# Side-chain swaps in a minibinder for a PIN-family toxin

The chemical problem at this site was to cover a largely helical surface on which aliphatic and aromatic side chains lay among acidic and basic ones. Burying nonpolar groups is generally favorable, but a charge removed from water needs a polar partner in exchange. The target was a putative PIN-family toxin component of a toxin-antitoxin system from Bacteroidota, and the binder was an 89-residue helical miniprotein. All structures and binding effects were computed, and none was measured.

Target sequence: MRIVIDTNLWISALFSYSLRQRLESIIGNEQIAILASDELLNEVKEVAQRPNLQKYVKPDLAALFLEVLSRRVDLIEVNSEVQVCRDPNDDFLLALCKDGKADLLITGDKDLLIIGAFENTKIVNLSSFEGILSG

Starting binder sequence: NRRRRRRRRARELFSQGFDNIEDLLEILPELREEFEEDVEEYLEELRREGGGRRFSEEELEEIKEEFMEDFESLQRFIIRLFEFARRRQ

This is the structural model for those sequences.
């Protein structure tokens, strides 16, 4: 199973114990390939460095997390150009899903969830994904 | 002194990169110490709120424990990411 986890879920793992626990079962599952791109990792880095978030997680800890994360994920070279999302800043996620042949995009973003599916990728929230894994 | 040498060593490992769990385990204690210092500063700000009894010393200790438990959870998450990354190699 090949998945993309959106930026905000990775950011939530830095700040939320409960989200962190939910993602632990995913990162430990050898049947799941977690896909990323340089653009996705750079967005996580940019958000984590915002001044209003640095008071909760120090920059050095966030940088360590990103370094380790980059070693855990399967890095995909993204060459497709996509213009589908209401917010064009999210188009890179669909391009990653296309070029990475992702089965699922996991996101809490309602604008992405409304799309429902893009080519061969289903767009679901974390709770729906957890239901797929258990069922 | 020993504390300054540990911080310098952790910074060297972080900037040069690391390939094994032992190097990661050298970096994390220094980051924990820095975080704990920030938490203690925040607790001092809460103590200075004056007049009202917003927090007892027992409540401040519980707040500190919650912050440190969350940091330890994040530390374990990072270690597990590293361990699973190594197994894929």
């Amino acid at each position: 199973m090949r998945i993309v986890i959106d930026t905000n879920l990775w950011i939530s793992a830095l700040f939320s114990y409960s989200l962190r626990q939910r993602l632990e079962s995913i990162i430990g599952n050898e049947q799941i390939a977690i896909l990323a791109s340089d653009e996705l990792l750079n967005e996580v880095k940019e958000v984590a460095q915002r001044p209003n978030l640095q008071k909760y997680v120090k920059p050095d800890l966030a940088a360590l997390f990103l370094e380790v994360l980059s070693r855990r994920v399967d890095l995909i070279e993204v060459n497709s150009e996509v213009q589908v999302c209401r917010d064009p800043n999210d188009d890179f996620l669909l391009a990653l899903c296309k070029d990475g042949k992702a089965d699922l995009l996991i996101t809490g973003d309602k604008d992405l969830l409304i799309i429902g599916a893009f080519e061969n990728t289903k767009i679901v929230n974390l709770s729906s994904f957890e239901g797929i894994l258990s069922g | 002194n020993r504390r300054r040498r540990r911080r310098r060593r952790a910074r060297e490992l972080f900037s040069q990169g690391f390939d094994n769990i032992e190097d990661l385990l050298e970096i994390l204690p220094e980051l924990r110490e820095e975080f704990e210092e920030d938490v203690e500063e925040y607790l001092e700000e809460l103590r200075r709120e004056g007049g009202g009894r917003r927090f007892s010393e027992e409540e401040l200790e519980e707040i500190k424990e919650e912050f440190m438990e969350d940091f330890e959870s994040l530390q374990r998450f990072i270690i597990r990411l590293f361990e699973f990354a190594r197994r894929r190699q």

In the starting model, the binder's third helix ran along target residues from A13 to I27 on one side and from L61 to R72 on the other. Its first two helices met the target around D60 and L64. Each mutant was made from the running best and compared with it, beginning with the starting design.

## 1. S56→T

The S56→T swap left the modelled interaction essentially unchanged. Binder position 56 lay in a loop, where neither serine nor threonine made lasting contact with the target. The added methyl group apparently had nothing to gain there, and the starting design was retained.

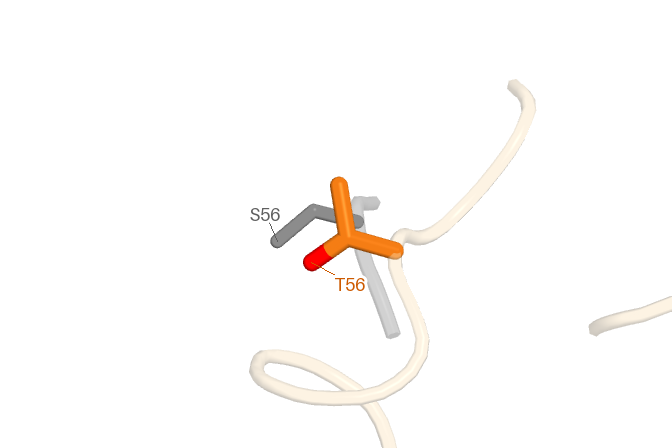
S56→T, with no target residue near enough to draw; close-ups show the old side chain in gray, the new one in orange and target residues in blue. Here and below, any dashes link polar atoms that lie close in one sampled model; the discussion ignores those that don't recur across predictions.

## 2. F71→K

With F71→K, the design was expected to be a far weaker binder. F71, in the binder's third helix, had rested against target L61. The lysine mutant could not be placed reliably on the target, so its contacts were unknown. Trading an aromatic ring for a charge beside a leucine probably disrupted nonpolar packing, and the swap was dropped.

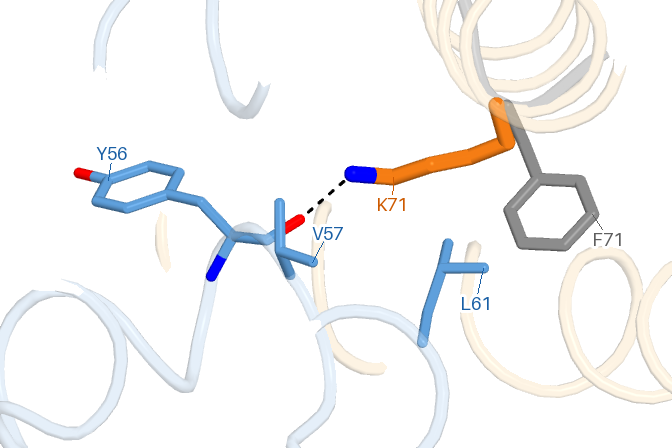
F71→K beside target Y56, V57 and L61.

## 3. F84→L

The predicted effect of F84→L was neutral. Near the end of the binder's third helix, leucine touched target I27 and G28 just as phenylalanine had, suggesting that these contacts did not require a ring. Elsewhere, binder F18 reached target V68, while binder R80 lost its salt bridge to target E24. The running best did not change.

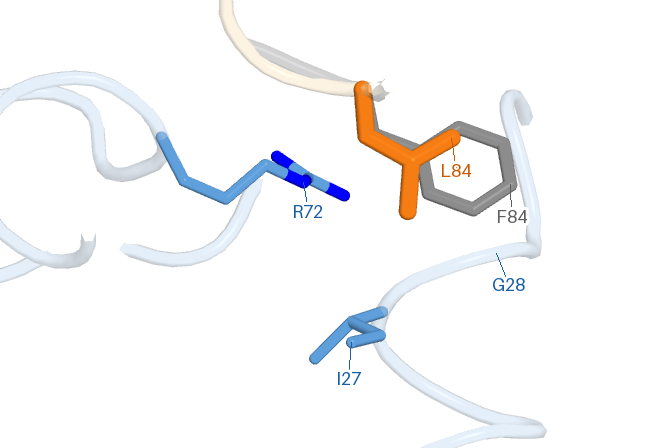
F84→L with target I27, G28 and R72.

## 4. L31→R

L31→R weakened the modelled interaction. In the binder's second helix, L31 had lain against target D60 and L61. Arginine kept the contact with D60 but formed no salt bridge, and it lost L61. Binder F14 and L28 both left target L64, and F14 moved from D60 toward target L41, K45 and L66. The longer, charged side chain seemed to unsettle the surrounding nonpolar cluster despite the nearby acid, and it was not kept.

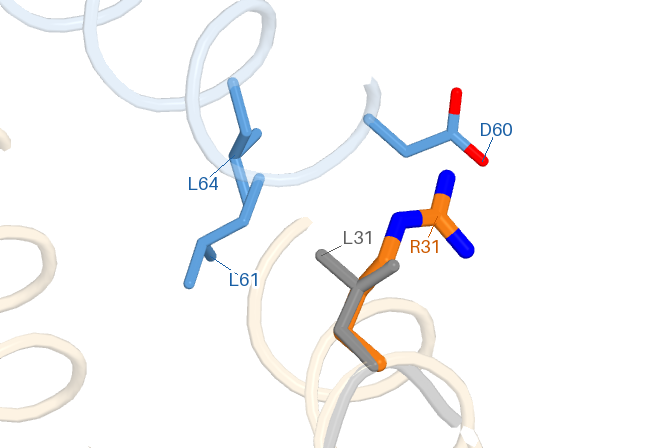
L31→R near target D60, L61 and L64.

## 5. D70→Y/F71→W

The double mutant D70→Y/F71→W had a negative predicted effect. D70, in the binder's third helix, had held target R20 through a salt bridge and a backbone hydrogen bond. Tyrosine gave up both and hydrogen-bonded to the backbone of target L14. Tryptophan preserved the contact with target L61, but binder I78 lost target L61 and F65, and binder F14 lost target D60. Either the missing charge pair or the added bulk could have been responsible, and neither swap was carried forward.

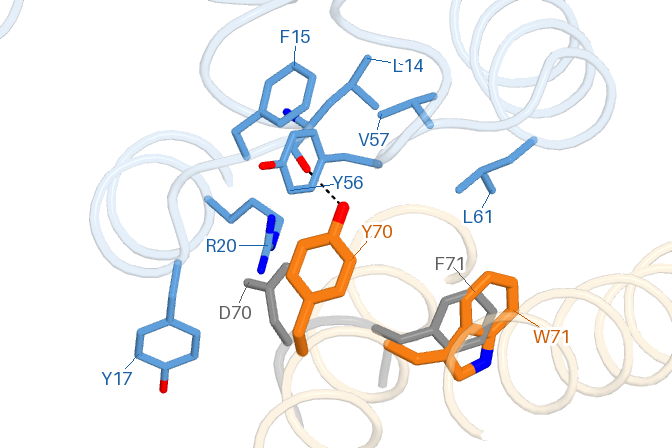
D70→Y/F71→W among target L14, Y17, R20, V57 and L61.

## 6. D38→L/Q89→F

Combining D38→L with Q89→F gave a design expected to bind more weakly. D38, in the binder's second helix, had formed a salt bridge with target K58, whereas leucine only grazed target K55 and K58. Neither residue at binder position 89, the C-terminus, engaged the target consistently. The lost charge pair was a plausible cause, although the swaps were not separated and binder I78 and R88 also lost contacts. Both swaps were discarded.

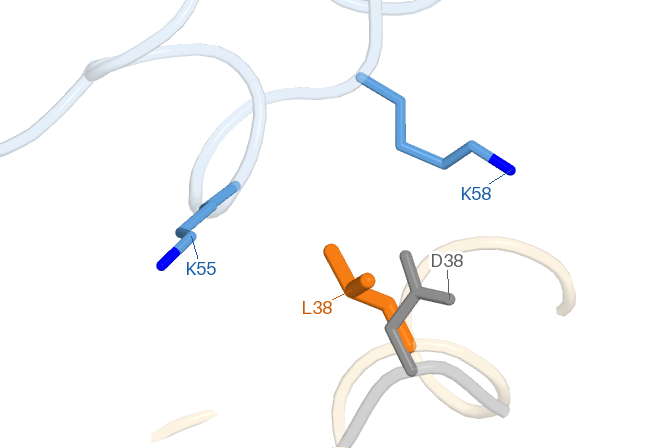
D38→L beside target K55 and K58.

## 7. L81→M

The modelled interaction became stronger with L81→M. In the binder's third helix, leucine had contacted target I27, F65 and R72. Methionine retained these and extended to target V68 and L69. Its longer, unbranched side chain probably followed this nonpolar recess more closely. Binder L74 also gained target F65, and the prediction improved even though the salt bridge from binder R80 to target E24 disappeared. This mutant became the running best.

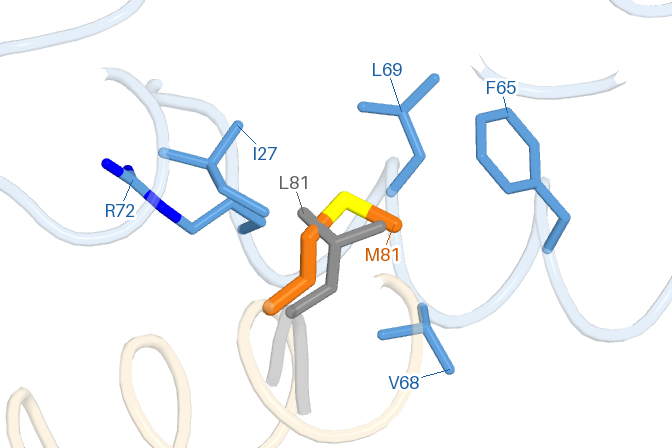
L81→M surrounded by target I27, F65, V68, L69 and R72.

## 8. I78→R/R80→K

For I78→R/R80→K, the predicted effect was strongly negative. In the binder's third helix, I78 had sat against target L64, F65 and V68. R80 had lain along target E24, I27 and G28, with a hydrogen bond to the E24 backbone. No dependable bound arrangement emerged for the mutant. Putting a charge on the nonpolar patch at position 78 seemed more disruptive than exchanging one basic residue for another, but neither swap was tested alone. The pair was rejected.

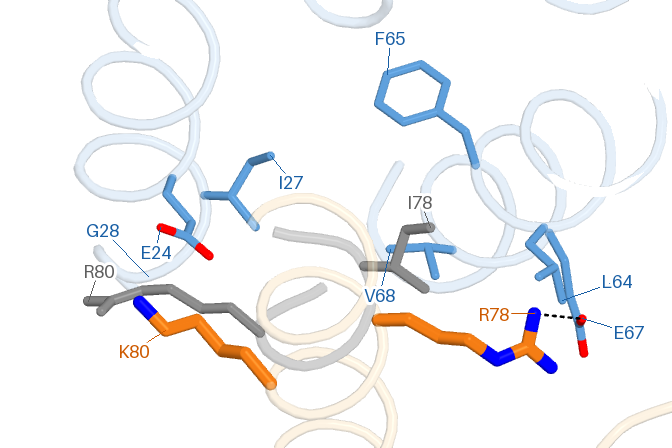
I78→R/R80→K with target E24, I27, G28, L64, F65 and V68.

## 9. L28→Y

The L28→Y mutant was expected to be a weaker binder. Both side chains reached target L64 from the binder's second helix, and binder L74 picked up target V57, so the contacts did not explain the decline. A larger ring with a polar hydroxyl may simply have fitted less well. Leucine stayed.

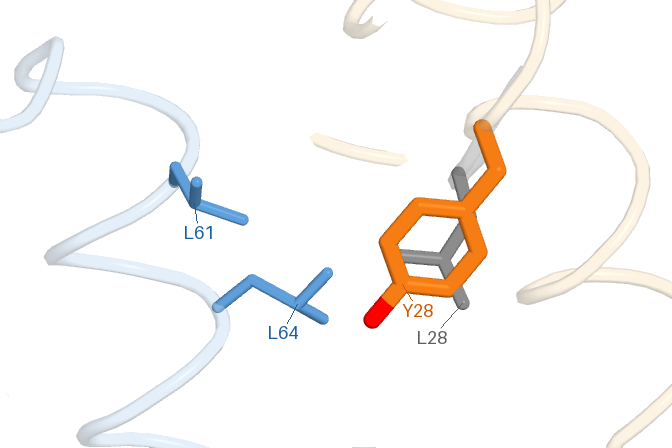
L28→Y next to target L61 and L64.

## 10. R11→M

R11→M made no appreciable difference to the modelled interaction. In the running best, R11 of the binder's first helix formed a salt bridge with target D60, and methionine replaced this with a simple packing contact. The charge pair may have contributed little, or the new contact may have offset its loss. The swap was not adopted.

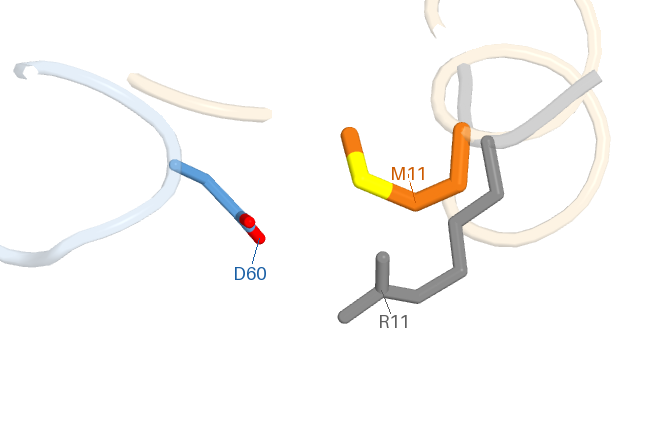
R11→M facing target D60.

## 11. L28→A/L74→R

Under L28→A/L74→R, the modelled interaction became far weaker. Binder L28 had touched target L64, while L74, in the third helix, had nestled among target L14, R20, L61 and F65. The mutant's position on the target was too uncertain to assign contacts. Alanine removed nonpolar bulk, and arginine brought a positive charge into a mostly hydrophobic pocket bordered by another arginine. Either could have contributed, and both were dropped.

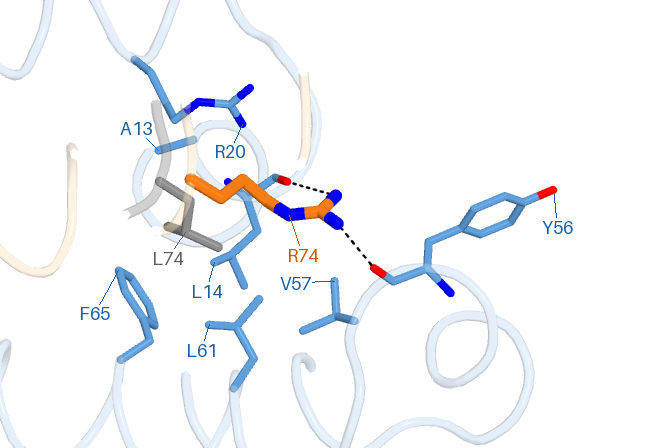
L74→R amid target L14, R20, V57, L61 and F65.

## 12. D70→Y

On its own, D70→Y had a negative predicted effect. The binder again lost its salt bridge and backbone hydrogen bond to target R20, while tyrosine hydrogen-bonded to the backbone of target L14 and Y56. Farther along the helix, binder M81 lost target R72 and R80 regained its salt bridge to target E24. The new bonds apparently did not compensate for the aspartate's pairing with R20. This swap might also have accounted for the decline in mutant 5, leaving the effect of tryptophan unresolved. D70 was retained.

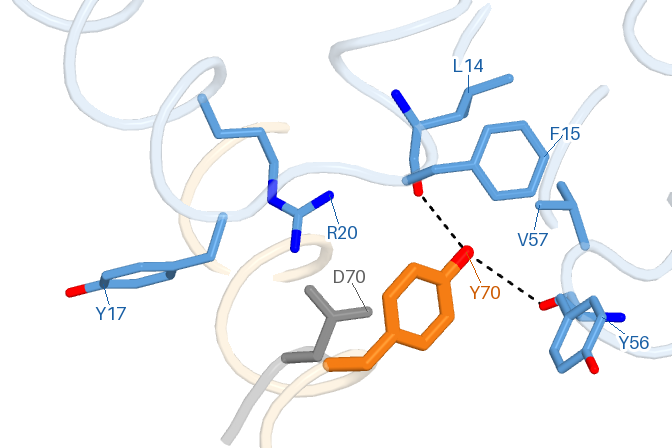
D70→Y near target L14, Y17, R20 and Y56.

## 13. L31→M/L74→Q

Weaker binding was predicted for L31→M/L74→Q. Methionine at binder position 31 preserved the contacts with target D60, L61 and L64. Glutamine at position 74 stayed against target R20 and L61, but it lost F65 and traded its packing against L14 for a hydrogen bond to that residue's backbone. A polar amide in this pocket was the likelier cause, consistent with mutant 11, although neither mutant isolated position 74. The running best stood.

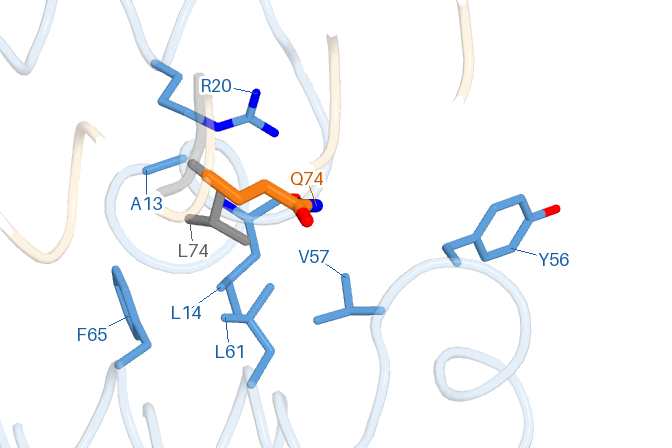
L74→Q with target L14, R20, L61 and F65.

## 14. E34→P/S73→N

The E34→P/S73→N pair weakened the modelled interaction. E34, in the binder's second helix, had been close to the like-charged target D60, and proline removed that approach without making a stable contact of its own. In the third helix, asparagine maintained serine's contact with target Y17 and its hydrogen bond to target R20. These contacts offered no clear explanation. Proline lacks a backbone amide hydrogen and may have strained the helix, but its effect was not isolated. Neither swap was kept.

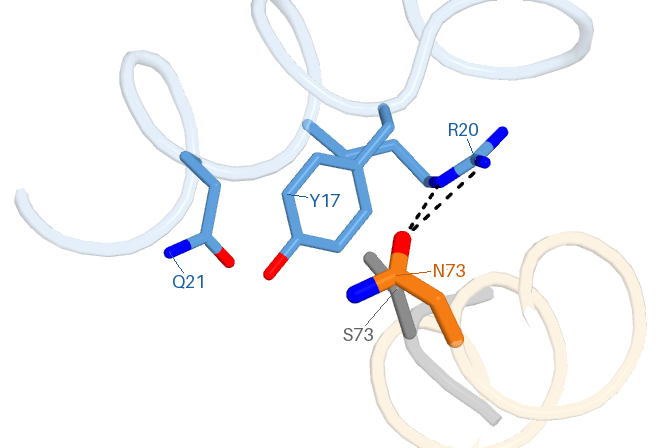
S73→N beside target Y17, R20 and Q21.

## 15. F84→T

With F84→T, the design was expected to be a stronger binder. Binder F84 had by then come to lie against target G28, N29, E30 and R72, and threonine kept all but N29. Binder R80 recovered its salt bridge to target E24, F82 reached target R71 and A85 reached target R72, although binder R88 lost a hydrogen bond to the R72 backbone. A small polar residue may have suited this polar rim and let the helix settle. That would fit the neutral result for leucine, which also removed the ring but remained nonpolar, albeit in an earlier background. This mutant became the running best.

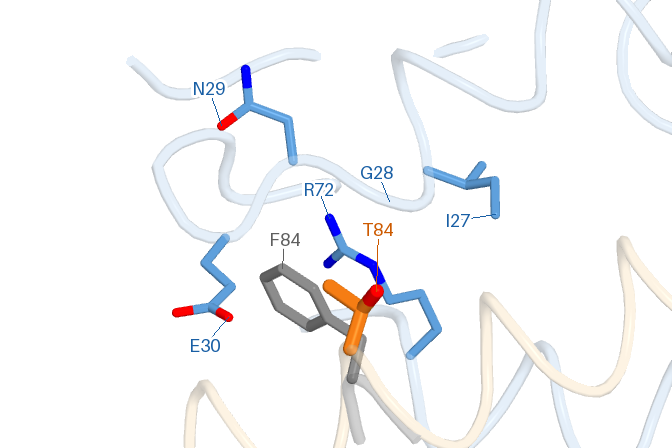
F84→T with target G28, N29, E30 and R72.

## 16. N20→T/P29→A

The predicted effect of N20→T/P29→A was positive. Binder position 20 lay in a loop and position 29 in the second helix, and neither contacted the target persistently before or after. Binder F14 gained target E67, while binder D38 lost its salt bridge to target K58 and F82 lost target R71. These shifts did not readily explain the gain. An indirect effect on the binder's shape, such as a more regular helix without proline, was possible, but neither swap could be credited alone. Both were carried forward.

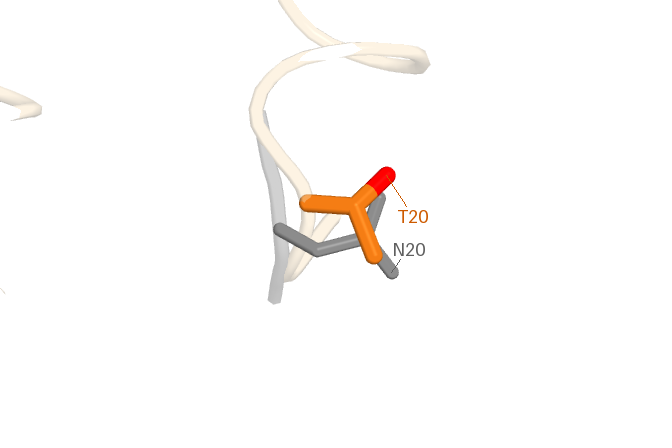
N20→T, with no target residue near enough to draw.

## Final design and what the predictions favored

The best design overall carried N20→T/P29→A/L81→M/F84→T. It was predicted to be a far stronger binder than the starting design, and its interface was modelled with confidence.

Final binder sequence: NRRRRRRRRARELFSQGFDTIEDLLEILAELREEFEEDVEEYLEELRREGGGRRFSEEELEEIKEEFMEDFESLQRFIIRMFETARRRQ

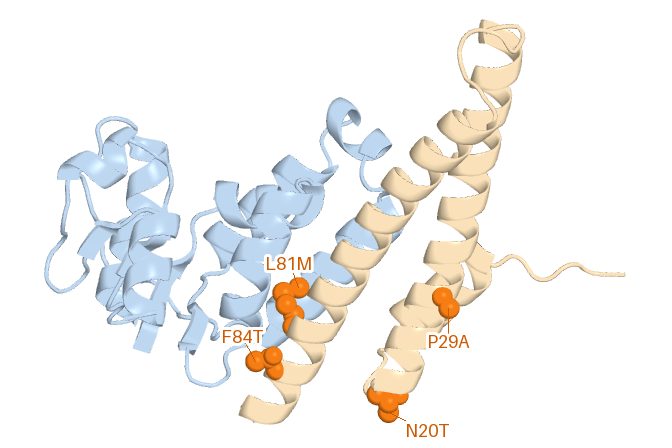
The whole final complex, with the target in pale blue, the binder in pale orange and side chains that differ from the start as orange spheres.

The predictions favored a continuous nonpolar face on the binder's third helix. F71, L74, F77, I78 and M81 covered target L14, L23, I27, L61, F65, V68 and L69, with flexible methionine preferred to leucine at position 81. A second group, binder F14, F18, L24, L28 and L31, gathered around target L61 and L64, where leucine fared better than tyrosine at position 28 or arginine at position 31. Binder F14, F18, L24 and F77 were never swapped, so their roles rested on modelled contacts alone.

At the margins, the predictions favored aspartate at binder position 70 opposite target R20, and small, polar threonine at position 84 beside target G28 and E30. Not every salt bridge appeared necessary: the one to target D60 could be replaced without predicted cost, and the final design lacked the one to target K58.

The main thing to avoid was charge within the nonpolar face. Every mutant with a basic residue at binder position 71, 74 or 78 was predicted to bind far more weakly, although only position 71 was tested alone. Glutamine at position 74 and proline at position 34 were also suspect, each on the evidence of a double mutant.